Client: My target is an SMI1/KNR4 family protein from Austwickia sp. TVS 96-490-7B.

Its sequence is: MSHKDYIRATSVIREKIEDCDLVGPRNHDLIVAAEAILGFTFPRDLRHFIAEFGAGDIGGSEVYGVVANRPDSVGPPDGVKLTVLARTEWSLPANFFVLYFDGFEYYYIIDCKSSEDPPILAWFPGEAVNPKKEFITHGSFGEFLEELASWIEE

My starting minibinder, 64 residues long, is: SAYRLAIGMRFFKEFNKIYRKYRGKSIEEQVAIFEKYLKDKGVSDDDSAVALELFRKFLKYKFQ

Predicted complex (target, then binder):
């Protein structure tokens, strides 16, 4: 279970918060409103991340999350708006949340209904989601976040 | 493609490292730094061409 990776990652983020640009804590009502729009609940560690940090830049890497409960939210790092757009414009299946763009080709997505701690997949907009091993970027959200946090120190 | 994804994943840490260290430099200057890194590491010409293409895309995204 990758929860230990998540704990280590968030410890680093808190220590180096001045190298981040995060929107900050999202309260329960804001998260529930986001989940209602999306049609699923967030997996455990993603939900913890949103509750404490919301969304935003971690040392130069922008993680999508929950910014506001309004449908007219500004762009990045609003993952709710981006996920809804990805469904309507690029055929993203309804269970996935969009976490991150790699800067050149692939979005990183997470299946919010498959398990408590699902893997992160690379997805090219407009194509079918591919669960094969070579499209798994990280075994969990905690591993993903720990990699981003490791880059703050560099 | 799976190949391009693999190249991107292989060098993604270095993309971020160069960008963070050389933020004040132009795209061309940062690409030159990454090209030197690829040569110093003995990366093949074919892999280097793809890596450089992906790095340019990465920088254009970051400079938006």
């Amino acid at each position: 279970m990758s929860h230990k990776d998540y704990i280590r990652a968030t410890s680093v983020i808190r220590e180096k918060i001045e190298d981040c640009d995060l929107v900050g804590p999202r309260n329960h009502d804001l998260i529930v409103a986001a989940e209602a729009i999306l049609g699923f609940t967030f997996p455990r560690d993603l939900r913890h991340f949103i509750a404490e940090f919301g969304a935003g830049d971690i040392g130069g890497s922008e993680v999508y999350g929950v910014v506001a409960n309004r449908p007219d939210s500004v762009g990045p790092p609003d993952g709710v708006k981006l996920t809804v757009l990805a469904r309507t414009e690029w055929s993203l299946p309804a269970n996935f949340f969009v976490l991150y763009f790699d800067g050149f080709e692939y979005y990183y997505i997470i299946d919010c209904k498959s398990s408590e701690d699902p893997p992160i997949l690379a997805w090219f907009p407009g194509e079918a989601v591919n669960p094969k091993k070579e499209f798994i970027t990280h075994g969990s959200f905690g591993e993903f976040l720990e990699e981003l946090a490791s880059w703050i120190e560099e | 493609s799976a190949y391009r994804l693999a190249i991107g994943m292989r060098f993604f840490k270095e993309f971020n490292k160069i960008y963070r260290k050389y933020r004040g430099k132009s795209i061309e200057e940062q690409v030159a730094i990454f090209e030197k890194y690829l040569k110093d590491k003995g990366v093949s010409d074919d892999d280097s061409a793809v890596a450089l293409e992906l790095f340019r895309k990465f920088l254009k995204y970051k400079f938006q």

What is the site like?

Consultant: It includes a target loop from D102 to Y106, mixing acidic and aromatic side chains, along with strand residues such as Y100 and helix residues such as F135 and W151. Every structure and binding verdict here comes from calculation, not experiment.

Client: What does N16->H do in the binder's first helix?

Consultant: The starting design has no reliable pose, so N16 has no contacts to describe. The mutant is predicted to bind more tightly and becomes the best design so far. H16 rests against target W151, and its ring probably offers the indole a better packing partner than an amide does.

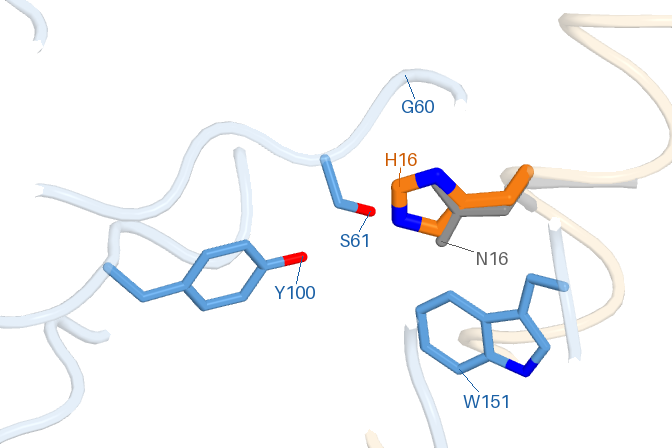
N16->H near target G60, S61, Y100 and W151, with the old side chain gray, the new one orange and target residues blue. Throughout, dashed lines are the polar contacts of just the one model drawn; the text goes by what most predictions agree on, which may be fewer bonds.

Client: Building on that, what about Y61->L in helix 3?

Consultant: Binder Y61 lies against target F101 and G103. Leucine is disfavored by the calculation, so tyrosine stays. The mutant cannot be placed with confidence, suggesting that the flat ring helps seat this helix.

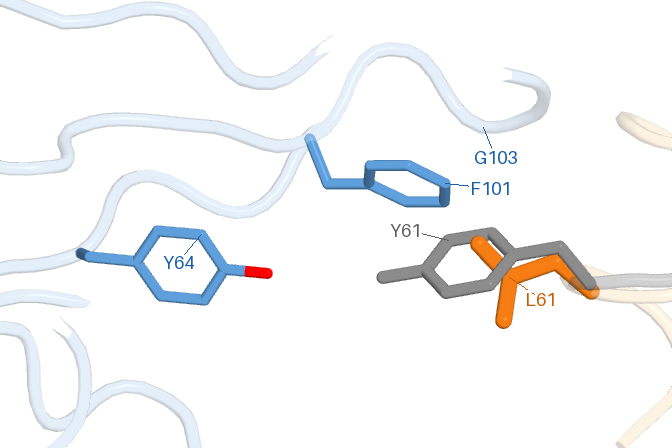
Y61->L with target Y64, F101 and G103.

Client: And K13->V + Y61->Q?

Consultant: K13, in helix 1, touches target W151, while Y61 meets target F101 and G103. The pair is computed to be strongly unfavorable and is dropped. No dependable pose remains; both mutations may remove packing surface, but their shares cannot be separated.

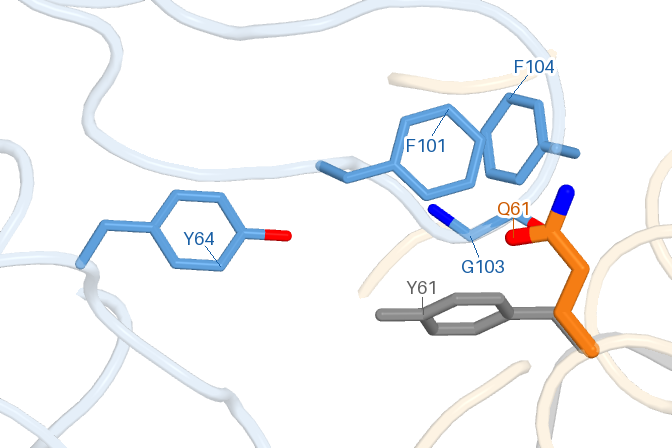
Y61->Q laid onto the earlier design's pose, with target Y64, F101, G103 and F104.

Client: How does A2->Q + F15->T fare?

Consultant: Both sit in helix 1, A2 against target F135 and F15 against target F104. The mutant is predicted to bind more weakly and is set aside. Its placement is uncertain, so lost aromatic packing at 15 and crowding at 2 are only possibilities.

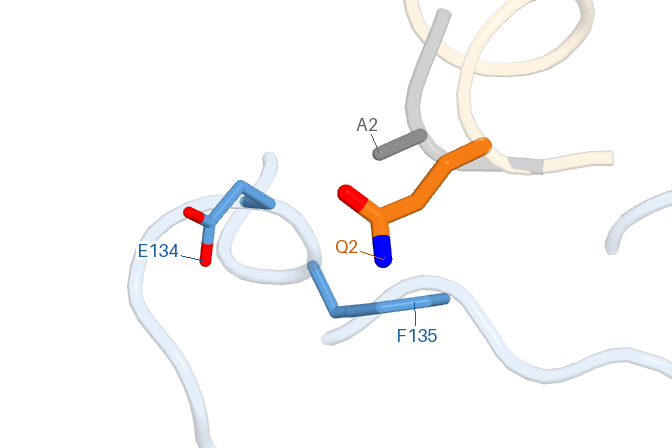
A2->Q with target E134 and F135.

Client: What about F12->H?

Consultant: F12, in helix 1, sits among target Y100, D102, F104 and W151. Histidine is strongly favored by the calculation and joins H16 in the best design so far. It keeps those neighbors and adds hydrogen bonds to target Y100 and the D102 backbone, while binder F58 gains contact with target G103. This spot seems to suit a ring that can both pack and satisfy polar groups.

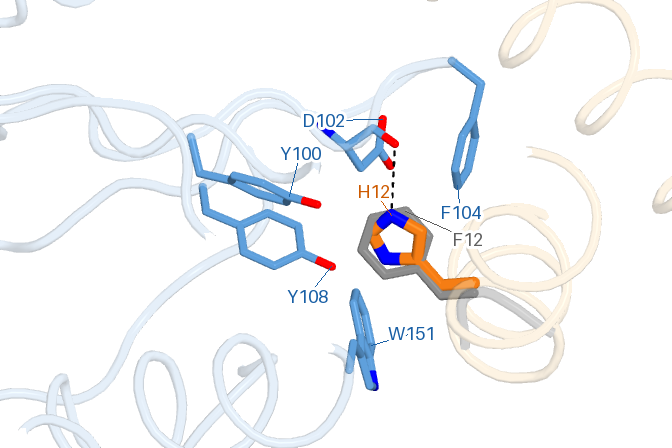
F12->H with target Y100, D102, F104, Y108 and W151.

Client: What happens with F15->L + F58->S?

Consultant: F15 touches target F104, and F58, in helix 3, covers target G103 and F104. Predicted binding is much weaker, so both phenylalanines stay. No reliable pose emerges, plausibly because target F104 loses aromatic partners from both helices at once.

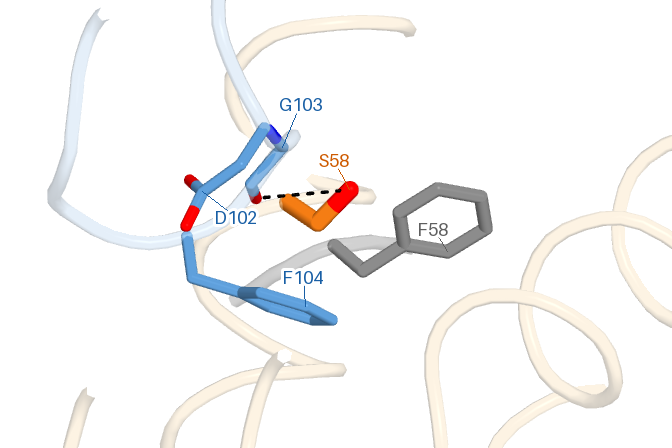
F58->S with target D102, G103 and F104.

Client: And L54->A?

Consultant: L54, in helix 3, leans on target F104 and E105. Alanine is computed to be unfavorable and is not kept. It still reaches F104, but binder H12 and F58 lose that ring, and H12 loses its hydrogen bond to the target D102 backbone. New hydrogen bonds, from H16 to target Y100 and between the F58 and target G103 backbones, apparently do not compensate. Leucine's bulk may hold the loop in place for its neighbors.

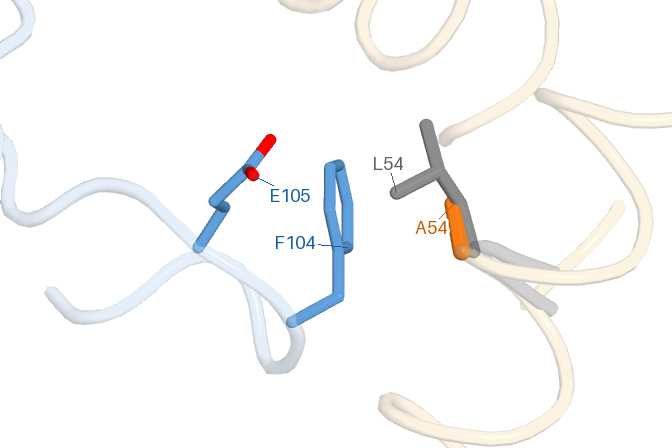
L54->A with target F104 and E105.

Client: What does K57->R do?

Consultant: K57, in helix 3, lies along target F104 and forms a salt bridge with target E105. Predicted binding is about the same, and lysine stays. Arginine keeps the F104 contact, but the bridge goes, as does L54's contact with E105. That suggests this charge pair is dispensable.

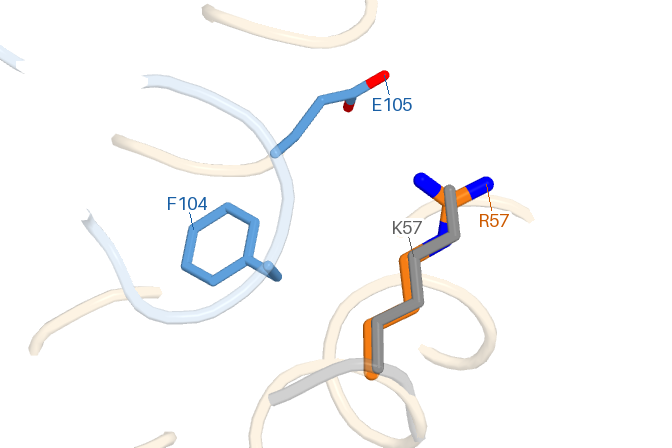
K57->R with target F104 and E105.

Client: How about L54->V + F58->Q?

Consultant: L54 meets target F104 and E105, and F58 meets target G103 and F104. The calculation strongly disfavors the pair, which is discarded. The binder has no settled placement. A shorter side chain at 54 and a polar one at 58 probably thin the hydrophobic cover around F104.

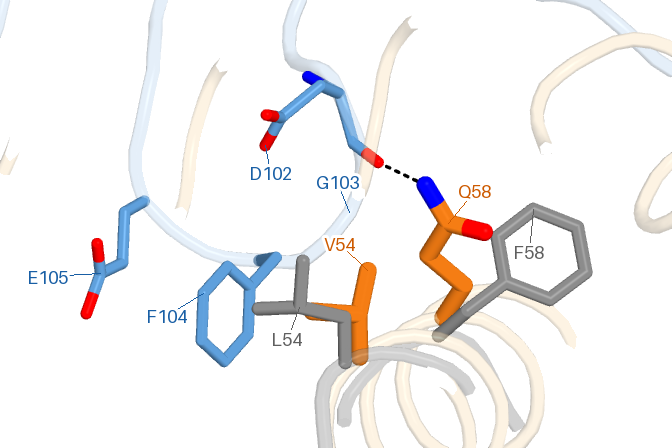
L54->V + F58->Q with target D102, G103, F104 and E105.

Client: And L54->T?

Consultant: This replaces the same leucine beside target F104 and E105. The mutant is predicted to bind much more weakly, so leucine remains. Threonine touches only F104, binder K57 loses its salt bridge, and A2 gains target E134. Those contacts hardly explain so large a drop; threonine's polarity and poor fit in helices may contribute.

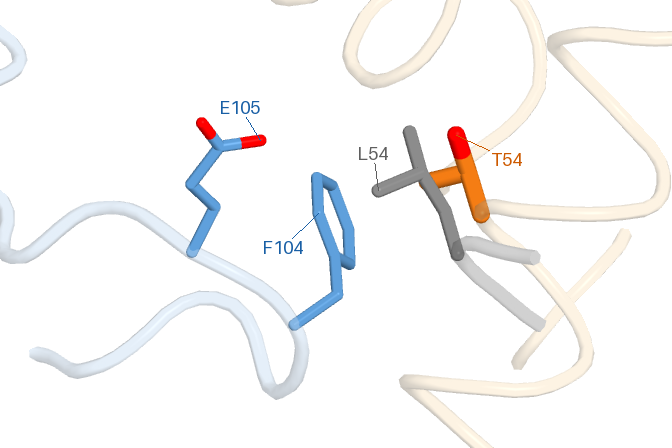
L54->T with target F104 and E105.

Client: What comes of L54->W + K62->N?

Consultant: L54 contacts target F104 and E105, while K62, further along helix 3, hydrogen-bonds to the target G60 backbone. The combination is computed to be very unfavorable and is left behind. There is no trustworthy pose. Tryptophan may be too bulky, or asparagine too short to reach G60.

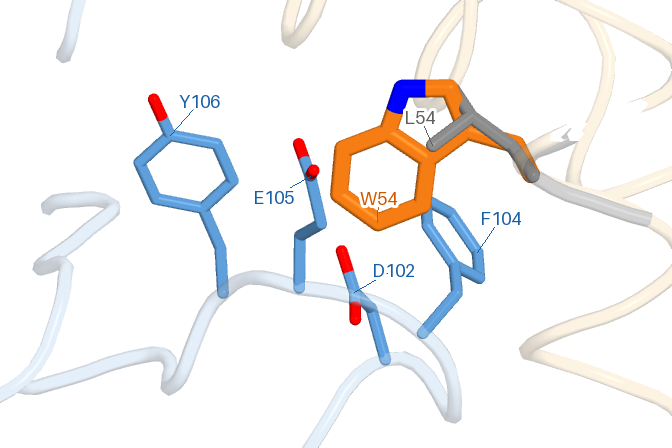
L54->W laid onto the earlier design's pose, with target D102, F104, E105 and Y106.

Client: What about G24->A?

Consultant: G24 sits in a binder loop with no persistent target contact. The calculation is essentially indifferent, and glycine is retained. Alanine makes no lasting contact either, which probably explains why the extra methyl group matters so little.

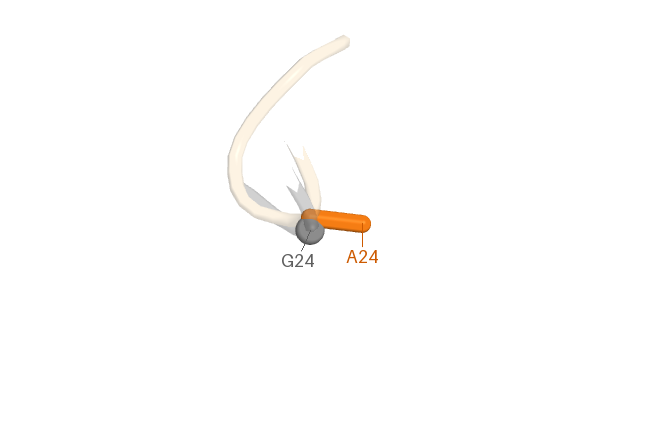
G24->A, with no target residue near enough to draw.

Client: What does Y61->L do now that H12 is present?

Consultant: Y61 still spans target F101 and G103. The mutant is predicted to bind far more weakly than the best design so far and is dropped. This time it has a pose, in which leucine touches F101 but misses G103. Tyrosine's longer, flatter side chain seems better able to cover both.

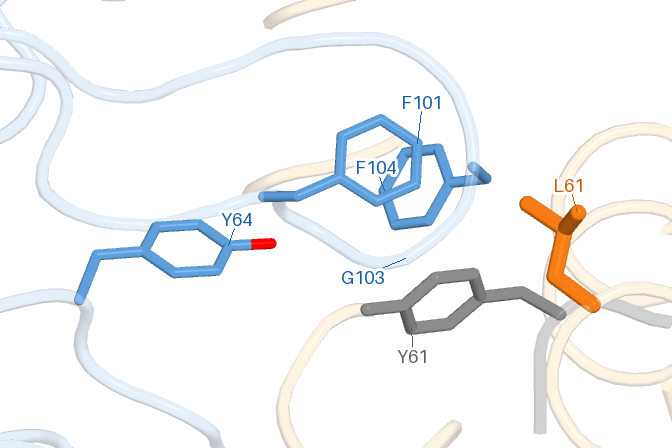
Y61->L with target Y64, F101, G103 and F104.

Client: And L5->I + K57->L?

Consultant: L5, in helix 1, nestles among target Y106, A122 and F135; K57 engages target F104 and E105. The pair is strongly disfavored by the calculation and is not adopted. I5 keeps the same partners, and L57 keeps F104 without the salt bridge. Binder A2 shifts from target F135 to E134, and L54 loses target E105. Since K57->R sheds the bridge at little cost, altered side-chain shape at either position may matter more.

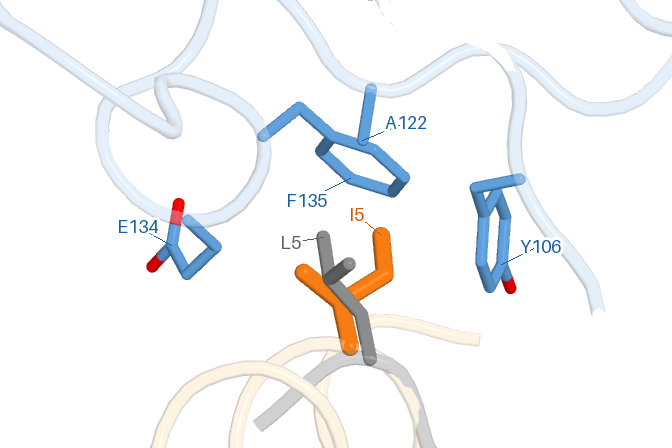
L5->I with target Y106, A122, E134 and F135.

Client: How does H16->N + L54->A turn out?

Consultant: H16 now touches target S61 and W151, and L54 touches target F104 and E105. The result is computed to be highly unfavorable, and neither mutation is kept. N16 retains only W151 and A54 only F104. As with L54->A alone, H12 and F58 lose target F104, and H12 loses its bond to the target backbone. The drop is larger here, which supports a contribution from histidine at 16.

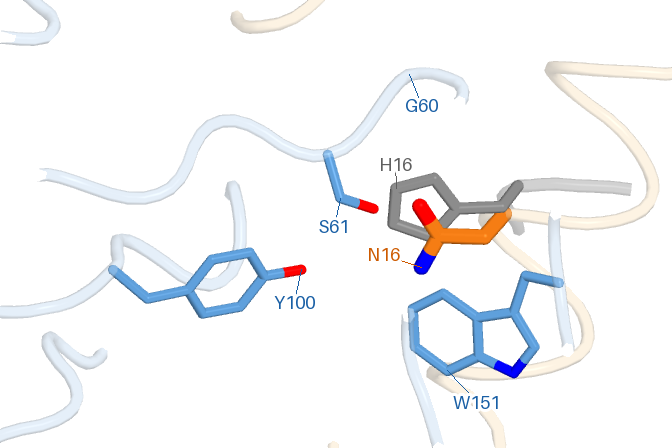
H16->N with target G60, S61, Y100 and W151.

Client: What about F15->R?

Consultant: F15 rests on target F104. Arginine gives much weaker predicted binding, so phenylalanine stays. R15 still reaches F104, and H16 gains hydrogen bonds to target S61 and Y100, but H12 loses target D102 and F104, backbone bond included. The phenyl ring probably helps keep that loop against H12.

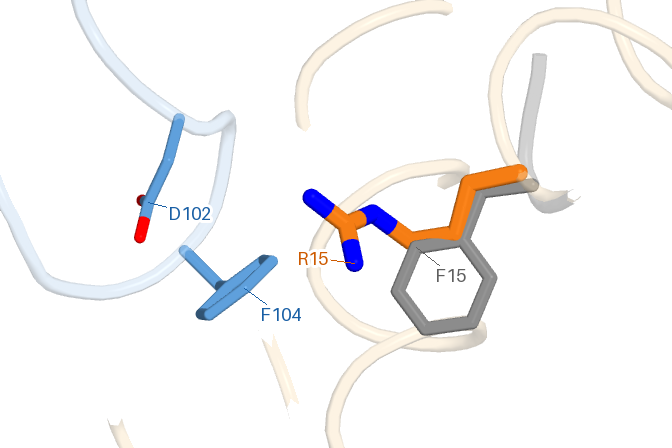
F15->R with target D102 and F104.

Client: And L5->Q + Y61->R?

Consultant: L5 contacts target Y106, A122 and F135, and Y61 contacts target F101 and G103. The calculation heavily disfavors this mutant, and it is set aside. Its binding mode is unresolved. Polar side chains presumably suit these largely hydrophobic patches poorly, though neither mutation can be singled out.

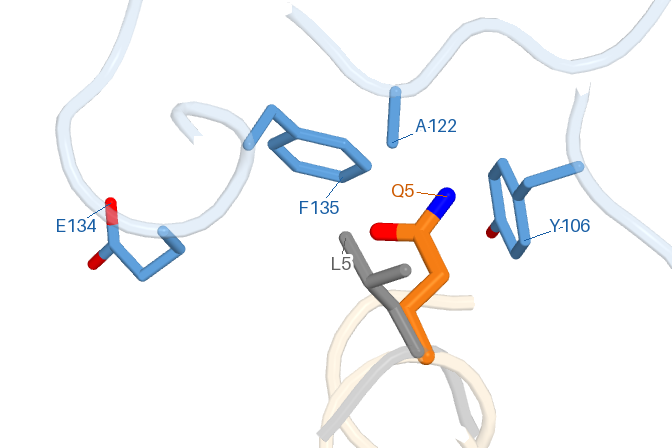
L5->Q laid onto the earlier design's pose, with target Y106, A122, E134 and F135.

Client: What does G8->Y do?

Consultant: G8, in helix 1, only grazes target F104. Tyrosine is computed to be strongly unfavorable, so glycine remains. Y8 hydrogen-bonds to target D102 and presses against D102, F104 and Y108, and binder H16, F58 and Y61 also pick up D102. However, H12 loses target Y100 and A2 loses target F135. The ring may wedge the interface out of register despite the added contacts.

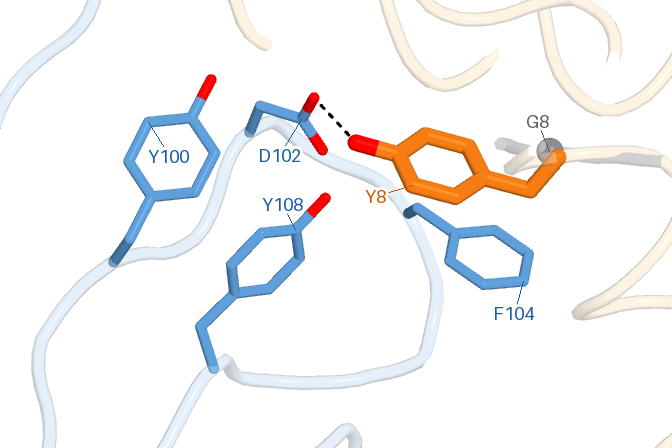
G8->Y with target Y100, D102, F104 and Y108.

Client: How about M9->R + K41->Q?

Consultant: M9, in helix 1, touches target T137, while K41, in helix 2, has no consistent target partner. The mutant is predicted to bind more tightly, and both mutations are carried forward. R9 keeps the T137 packing and adds a hydrogen bond to its backbone; Q41 remains unengaged. A2 gains target E134, while H12 loses its hydrogen bond to target Y100. Arginine's new bond is a plausible cause, but no mutant isolates it.

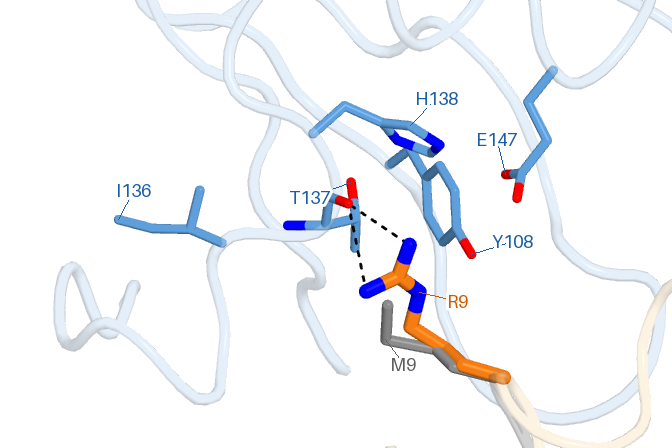
M9->R with target Y108, I136, T137, H138 and E147.

Client: Which design is best overall?

Consultant: The one carrying M9->R + F12->H + N16->H + K41->Q. It has a confidently modelled interface and is predicted to bind far more tightly than the start.

Its sequence is: SAYRLAIGRRFHKEFHKIYRKYRGKSIEEQVAIFEKYLKDQGVSDDDSAVALELFRKFLKYKFQ

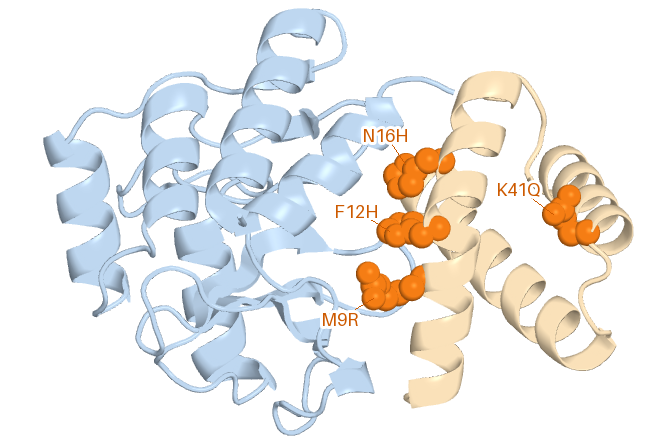
The whole final complex, with the target pale blue, the binder pale orange and side chains that differ from the start as orange spheres.

Client: So what does this target want from a binder?

Consultant: The predictions favor helices 1 and 3 enclosing target F104, with phenylalanines at binder positions 15 and 58, leucine at 54, and lysine or arginine at 57. They favor histidine at 12, packing among target aromatics while bonding to the D102 backbone, and histidine at 16, which joins K13 against target W151.

Around that core, the favored design places L5 among target Y106, A122 and F135, and Y61 across target F101 and G103. Long basic side chains supply polar contacts: R4 to target E105, R9 to the target T137 backbone and K62 to the target G60 backbone, although their individual worth is untested.

The predictions disfavor a bulky ring at 8, small or polar residues at 54, and the nonaromatic replacements tried at 15, 58 and 61. They also favor keeping H12 seated against the target over adding contacts that displace it.